# Mutating a minibinder against an NAD(P)-dependent oxidoreductase

The target is an NAD(P)-dependent oxidoreductase from Pseudomonadota.

Target sequence: MNPKKIVLVTGGSRGIGAAAAKLFAKNGYSVCINYKSNEVAALKTAQEILEFGGTCITVQADVSNEKDVINLFSTIDQKLGHISVLVNNAGILKKQTRLEELTAERINEVFTTNVTGYFLCCREAVKRMSFKNGGSGGAIVNVSSGNCQDS

Starting binder: MSSEFVVIITFDGDGILTVIIEKGDEVYLYTLDLEKDSIDDLEKKLEDDDFTEEEVAAIRDILEEIVEAGVIPLFARN

Backbone model:
Amino acid sequence: MNPKKIVLVTGGSRGIGAAAAKLFAKNGYSVCINYKSNEVAALKTAQEILEFGGTCITVQADVSNEKDVINLFSTIDQKLGHISVLVNNAGILKKQTRLEELTAERINEVFTTNVTGYFLCCREAVKRMSFKNGGSGGAIVNVSSGNCQDS
Amino acid sequence: MSSEFVVIITFDGDGILTVIIEKGDEVYLYTLDLEKDSIDDLEKKLEDDDFTEEEVAAIRDILEEIVEAGVIPLFARN
Repeated sequence: MNPKKIVLVTGGSRGIGAAAAKLFAKNGYSVCINYKSNEVAALKTAQEILEFGGTCITVQADVSNEKDVINLFSTIDQKLGHISVLVNNAGILKKQTRLEELTAERINEVFTTNVTGYFLCCREAVKRMSFKNGGSGGAIVNVSSGNCQDS
Repeated sequence: MSSEFVVIITFDGDGILTVIIEKGDEVYLYTLDLEKDSIDDLEKKLEDDDFTEEEVAAIRDILEEIVEAGVIPLFARN
């Protein structure tokens, strides 16, 4: 059993998030499924992962709430370890006409996006992945959806 | 080789993929149009920025794993 591959999927109870969670688990990742309100769907996805021999936890968190995000990442640290992949899927990308700037100098500032939840999760993920903090690198995938719901 | 990466991928719904790569203290930004560009096009841009063959392969492996997970549709157009 080797938990060195760890992915967080935000909004992972249904849709693209649930599908990604299952595929990462099939590729040897320990998976954290985040959900905001739809615990039943999140547990169903987690059970599917467990049934094919994957490793999975579920964590309730509102990713637009900073305390929830800090707790989410701390829970992952305690139960699985430091994440190597973040799939940002839970944010509601409103039809914003303005994106904040991307800076080539600061990876923490790369995602000054129009969705606060994407930023908070990116910040916490980069803290764990960045070599400046003793991390080993990793990947963050931001999925933009005009109508992503986590019910 | 020497570098481990943080790769940040944003798919913003208009078919544009933004790839940001942290390599040590350096940050690189690439934009791909999924209707026109492929992973091979990104690899060419990386080579133009003097990434080594080993570094390009590592980045390709990361992207392929993300595509295989179904999060972005890069290979669905091939």

All structures and binding effects here are model predictions, not experimental findings.

## 1. D to F at position 12, D to A at position 25

The binder's loop residue D12 makes a backbone hydrogen bond to target S144, while D25, in another loop, grazes target K132. Relative to the starting design, our first baseline, this mutant is predicted to bind worse. It has no reliable pose, so the contacts cannot tell us which mutation is responsible.

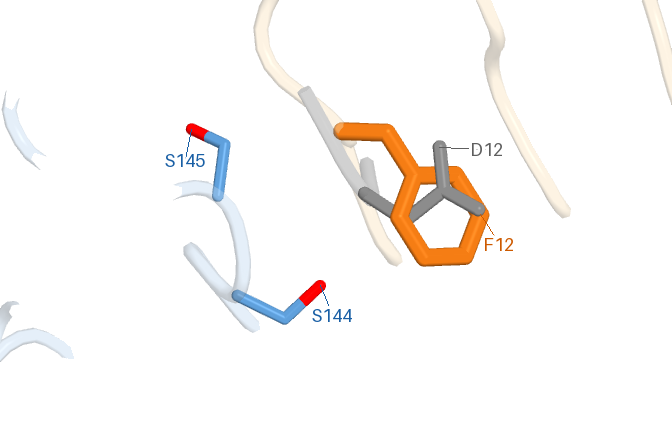
D to F at position 12 near S144 and S145, with the old side chain gray, the new one orange and target residues blue. In every panel, a dashed line is a polar contact in that particular model; some don't hold up in repeat predictions, and the text doesn't count them.

## 2. E to P at position 4

Binder E4, just before the first strand, rests against target F131. The mutant's predicted hold is about as firm as the baseline's. Proline keeps F131 and adds S136, suggesting that the negative charge is dispensable. The baseline stays.

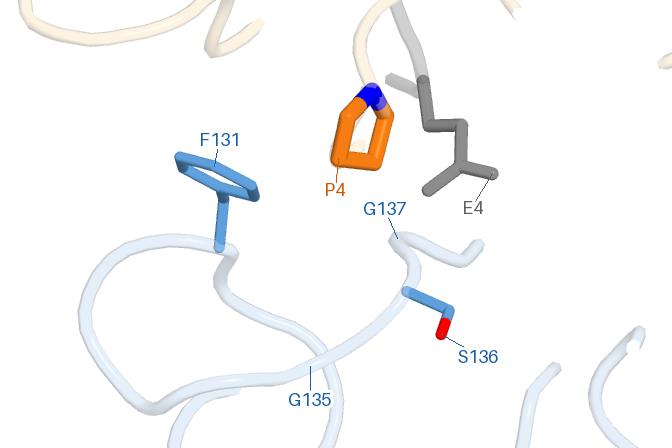
E to P at position 4, with target F131, G135, S136 and G137.

## 3. V to A at position 6

Binder V6, on the first strand, packs against target M129. Trimming it diminishes predicted binding, and no dependable pose emerges. Alanine may be too small to cover the methionine, and it also favors strands less than valine does.

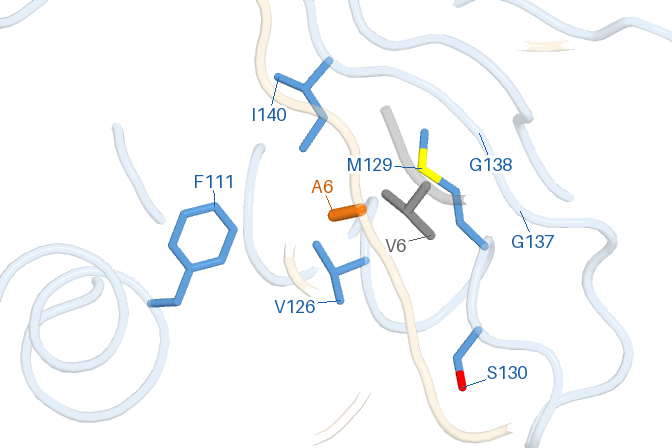
V to A at position 6, amid target residues including V126, M129 and I140.

## 4. A to V at position 69

A69, on the binder's second helix, touches target F24. With valine there, predicted binding is greatly enhanced, and this mutant becomes the baseline.

V69 packs against L23, F24 and N27 of a target helix and makes a backbone hydrogen bond to N27. The pose shifts: binder F11 gains V141 and I66 gains F24 and V85, while V71 leaves V87 and V141. The extra methyl groups likely fill hydrophobic space that alanine leaves open.

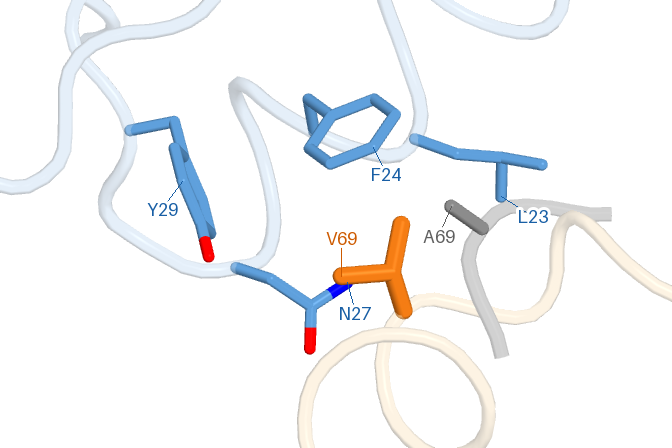
A to V at position 69, with target L23, F24, N27 and Y29.

## 5. S to E at position 3, V to A at position 69

The binder's loop residue S3 pairs its backbone with target G137, and V69 contacts L23, F24 and N27. Given both mutations, the binder is expected to bind far worse, and it cannot be placed with confidence. Undoing the valine gain could be explanation enough, so glutamate's own effect is unknown.

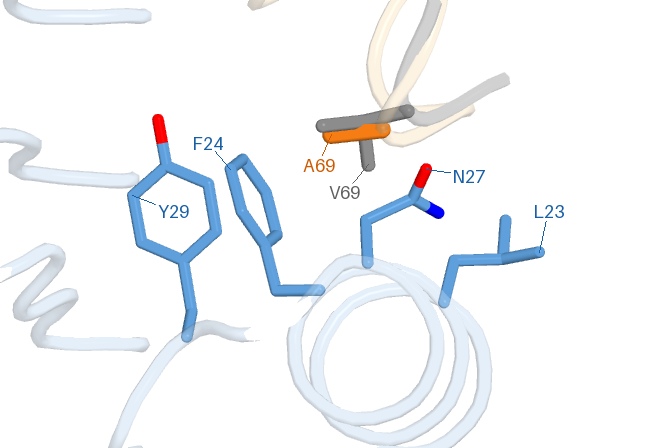
V to A at position 69, laid onto the earlier design's pose beside target L23, F24, N27 and Y29.

## 6. F to D at position 11

F11, on the binder's first strand, packs against target V141 and hydrogen-bonds through its backbone to N142 and S144. The predicted outcome is a loss. Aspartate keeps only the N142 link. Elsewhere, binder V71 and L74 lose L23 and I16, though I20 and I72 gain contacts. A short, charged side chain presumably cannot replace a ring against nonpolar V141.

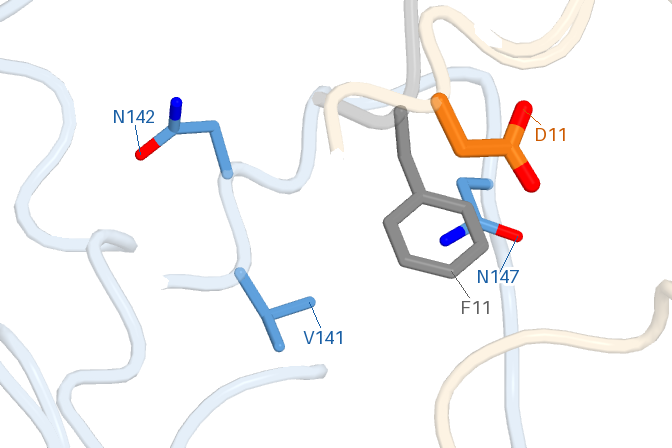
F to D at position 11, with target V141, N142 and N147.

## 7. T to N at position 10

T10, on the same binder strand, both hydrogen-bonds to and packs against target N142. Relative to the baseline, the mutant is predicted to bind about the same. Asparagine preserves the hydrogen bond without the packing, so that packing seems to add little. T10 stays.

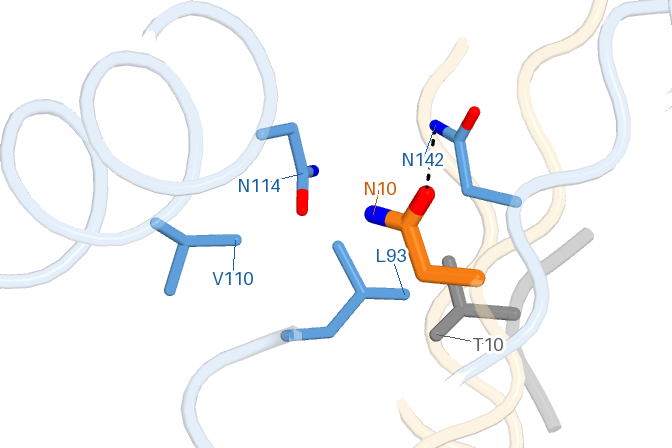
T to N at position 10, with target L93, V110, N114 and N142.

## 8. I to A at position 20

I20, on the binder's second strand, leans on target F111. The mutant's modelled hold is neither firmer nor looser. Alanine has no lasting target contact, which suggests this hydrophobic contact is peripheral. The baseline keeps isoleucine.

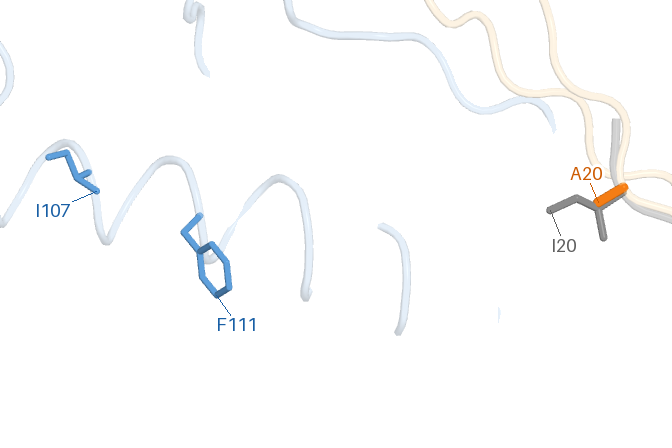
I to A at position 20, with target I107 and F111.

## 9. S to E at position 2

S2, in the binder's N-terminal loop, only brushes target S136. Predicted binding is essentially unaffected by the swap, which is not kept. Glutamate skims M1 and S136, apparently finding no firm partner for its charge.

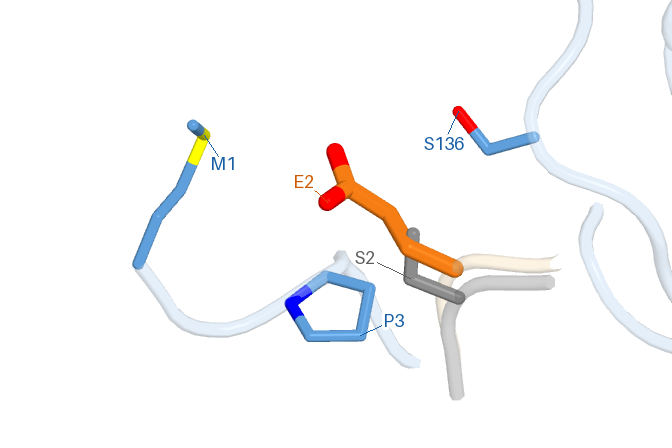
S to E at position 2, with target M1, P3 and S136.

## 10. E to L at position 4, F to Y at position 11

Binder E4 lies against target F131, and F11 against V141. With both mutations applied, binding is expected to be sharply reduced.

Leucine touches F131 and S136. Tyrosine keeps backbone bonds to N142 and S144 but loses V141, while binder F75 loses V87 and L74 gains L23. The added hydroxyl may fit poorly in nonpolar surroundings, but neither mutation is tested alone.

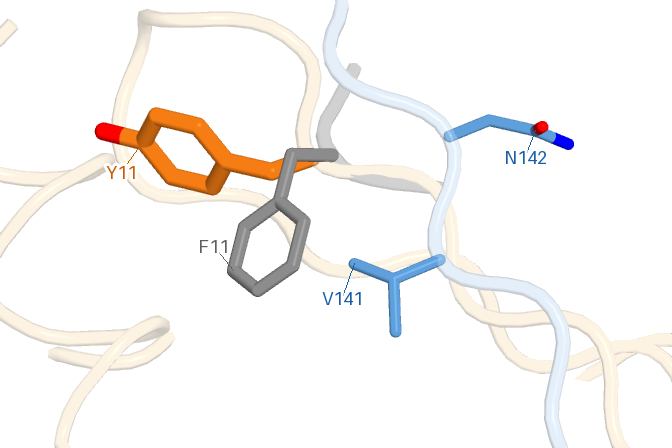
F to Y at position 11, with target V141 and N142.

## 11. E to D at position 65

E65, on the binder's second helix, forms a salt bridge with target K5 and both hydrogen-bonds to and packs against Y29. Given aspartate, the binder is predicted to bind worse. D65 retains only a glancing contact with Y29. The charge is identical, so the likely problem is reach: one methylene less leaves the carboxylate short of its partners.

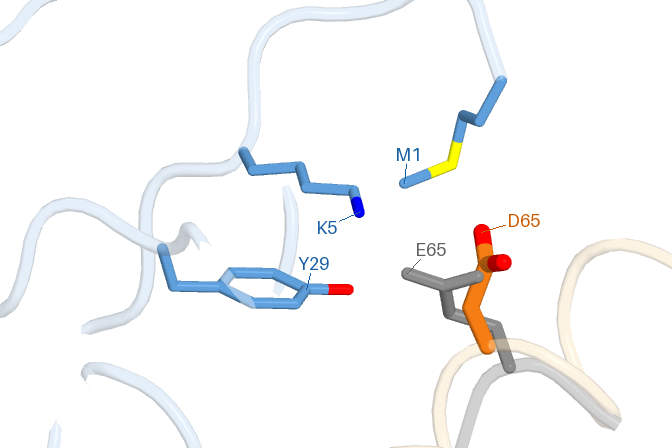
E to D at position 65, with target M1, K5 and Y29.

## 12. F to T at position 11

Binder F11 supplies a ring against target V141 and backbone bonds to N142 and S144. The computed outcome of this swap is weaker binding. Threonine preserves those bonds but loses V141, and neighboring T10 loses its hydrogen bond to N142. Threonine suits strands, so the missing piece is probably the V141 packing, which aspartate and tyrosine also lack.

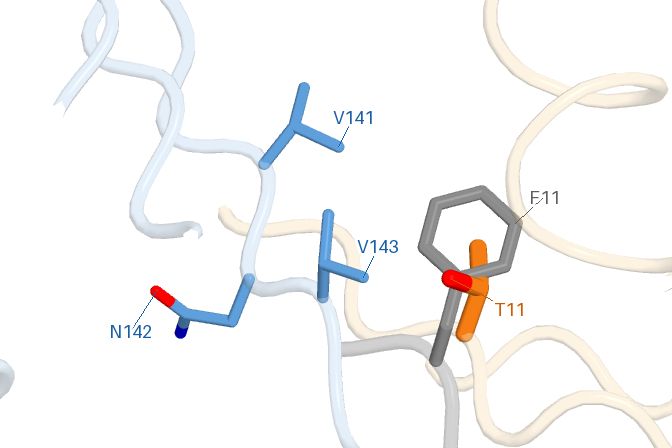
F to T at position 11, with target V141, N142 and V143.

## 13. D to F at position 12, E to R at position 68

In the baseline, binder D12 only grazes target L99 and S144, and E68, on the second helix, grazes N27. This mutant is predicted to bind better, and both mutations are carried forward.

F12 hardly touches S144, whereas R68 hydrogen-bonds to N27, including its backbone. Arginine's long reach and hydrogen-bond donors may outweigh its proximity to positively charged target K5 and binder I66's lost contact with F24. Still, neither mutation is isolated, so the credit belongs to the pair.

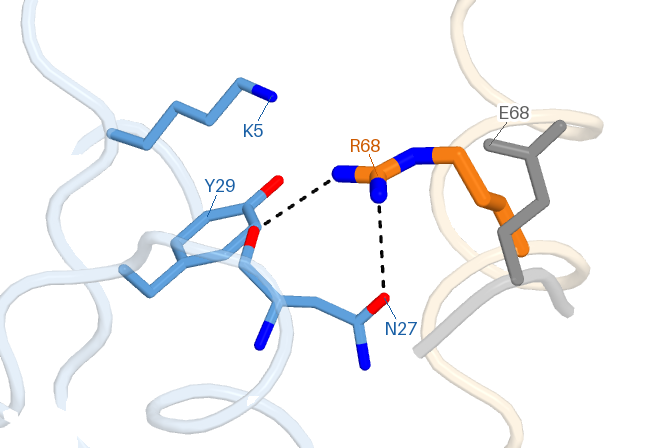
E to R at position 68, with target K5, N27 and Y29.

## 14. V to I at position 6, F to D at position 11

Binder V6 now packs against target M129 and I140, and F11 against V141. Judged against the new baseline, the mutant's predicted hold is much looser.

The pose shifts, I6 trades I140 for V126, and D11 loses V141. Binder V71 also leaves L23, and V69 loses its backbone bond to N27. Aspartate is the likelier cause, having hurt on its own in mutant 6.

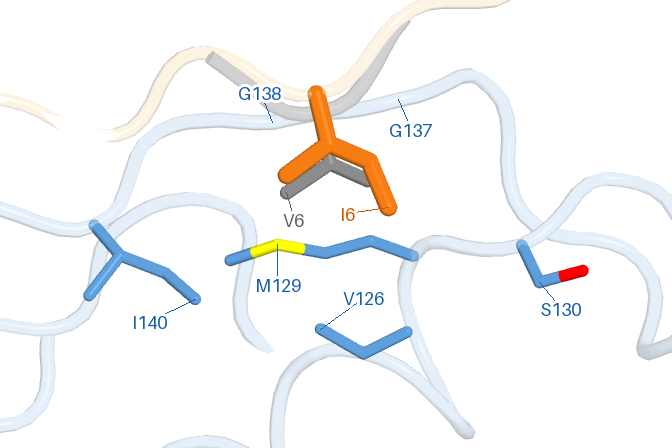
V to I at position 6, amid target residues including V126, M129 and I140.

## 15. E to P at position 4, D to G at position 50

Binder E4 contacts target F131, while the loop residue D50 has no lasting target contact. Together, the mutations greatly diminish predicted binding.

P4 still touches F131 and G50 stays off the interface, so the contacts offer no explanation. Proline was tolerated on the starting design, which hints that glycine loosens the binder's own fold, but this pair cannot establish that.

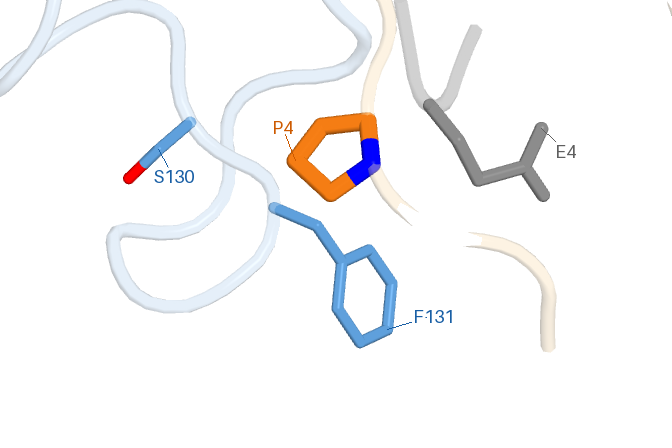
E to P at position 4, with target S130 and F131.

## 16. F to L at position 5, V to I at position 6

Binder F5 pairs its backbone with target G138, and V6 lies against M129 and I140. With both replaced, modelled binding drops steeply, and no trustworthy pose remains. Changing adjacent side chains might unsettle the strand, though their separate effects are unresolved here.

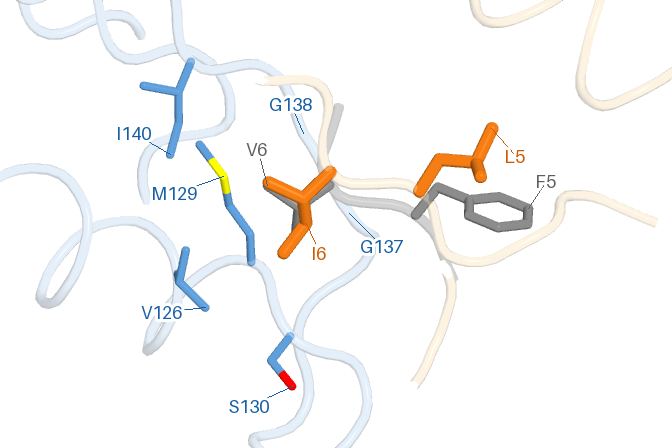
F to L at position 5 and V to I at position 6, near target residues including M129, G138 and I140.

## 17. V to I at position 7

V7, in the binder's first strand, makes backbone hydrogen bonds with target G138 and I140. Given isoleucine, the binder is expected to bind far worse. There is no reliable pose to inspect. Both residues favor strands, so the extra carbon may crowd a tight space and disturb the pairing.

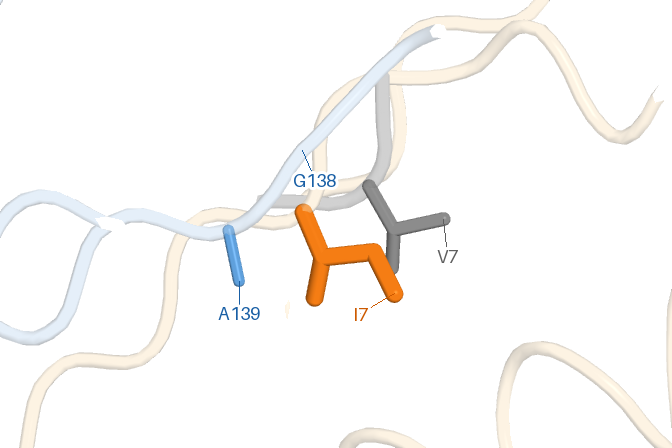
V to I at position 7, with target G138 and A139.

## 18. E to I at position 4

Binder E4 again starts out against target F131. The predicted outcome is a loss. Isoleucine touches F131 and S136, and binder N78 loses target I16. Proline made the same local contacts without penalty in mutant 2, so those do not explain the drop.

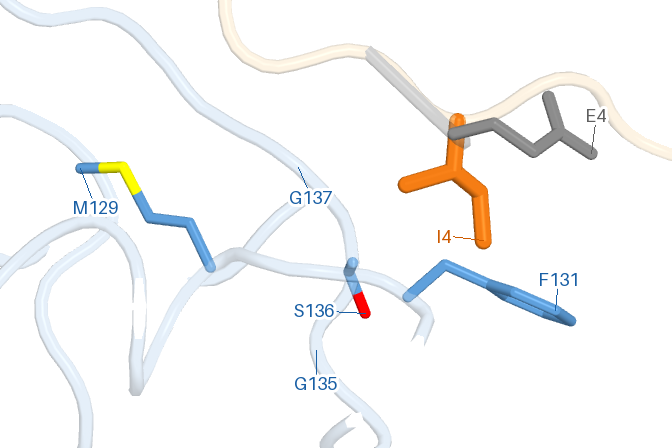
E to I at position 4, near target residues including M129, F131 and S136.

## 19. V to I at position 6

Binder V6, which contacts target M129 and I140, is this time changed alone. Relative to the baseline, the mutant is predicted to bind about the same, and valine stays.

Isoleucine keeps both contacts and adds V126 and S130, so the site seems to have spare room without rewarding extra bulk. This points to F to D at position 11 and F to L at position 5, alone or combined with isoleucine, as the trouble in mutants 14 and 16.

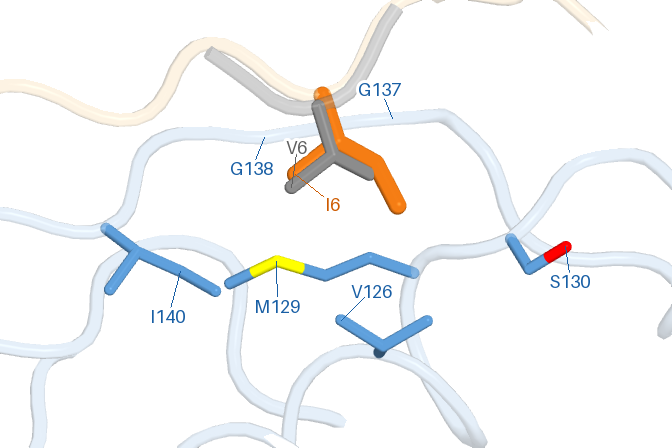
V to I at position 6, amid target residues including V126, M129, S130 and I140.

## What this target wants from a binder

The best design is mutant 13, predicted to bind far better than the start. It carries A to V at position 69, D to F at position 12 and E to R at position 68.

Final binder: MSSEFVVIITFFGDGILTVIIEKGDEVYLYTLDLEKDSIDDLEKKLEDDDFTEEEVAAIRDILEEIVRVGVIPLFARN

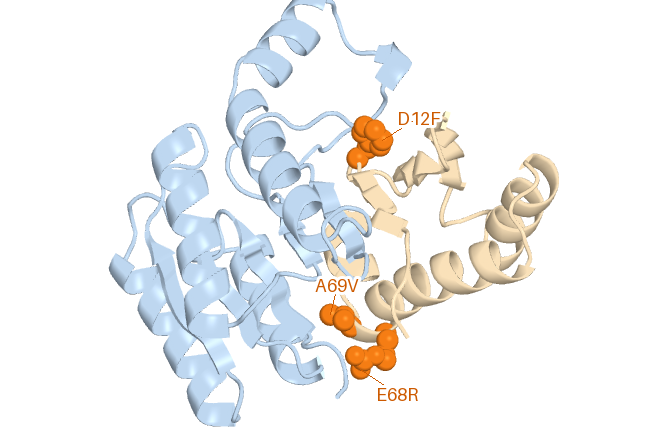
The final complex, with the target pale blue, the binder pale orange and side chains that differ from the start as orange spheres.

The predictions favor a binder strand, positions 5 to 11, paired by its backbone with target G138 through S144. It does best with phenylalanine at 5 and 11, valine or isoleucine at 6, valine at 7, and a hydrogen-bonding side chain at 10.

They also favor valine at binder position 69, against target L23 and F24, with nonpolar I66, V71, L74 and F75 covering nearby hydrophobic surface. At the polar edge, glutamate at 65 reaches target K5 and Y29, and arginine at 68, favored together with F12, reaches N27.

The modelled results argue against shrinking binder positions 6, 65 or 69, enlarging 7, making 11 polar, or putting isoleucine at 4. Extra contacts alone, as at positions 4 and 6, do not guarantee better predicted binding.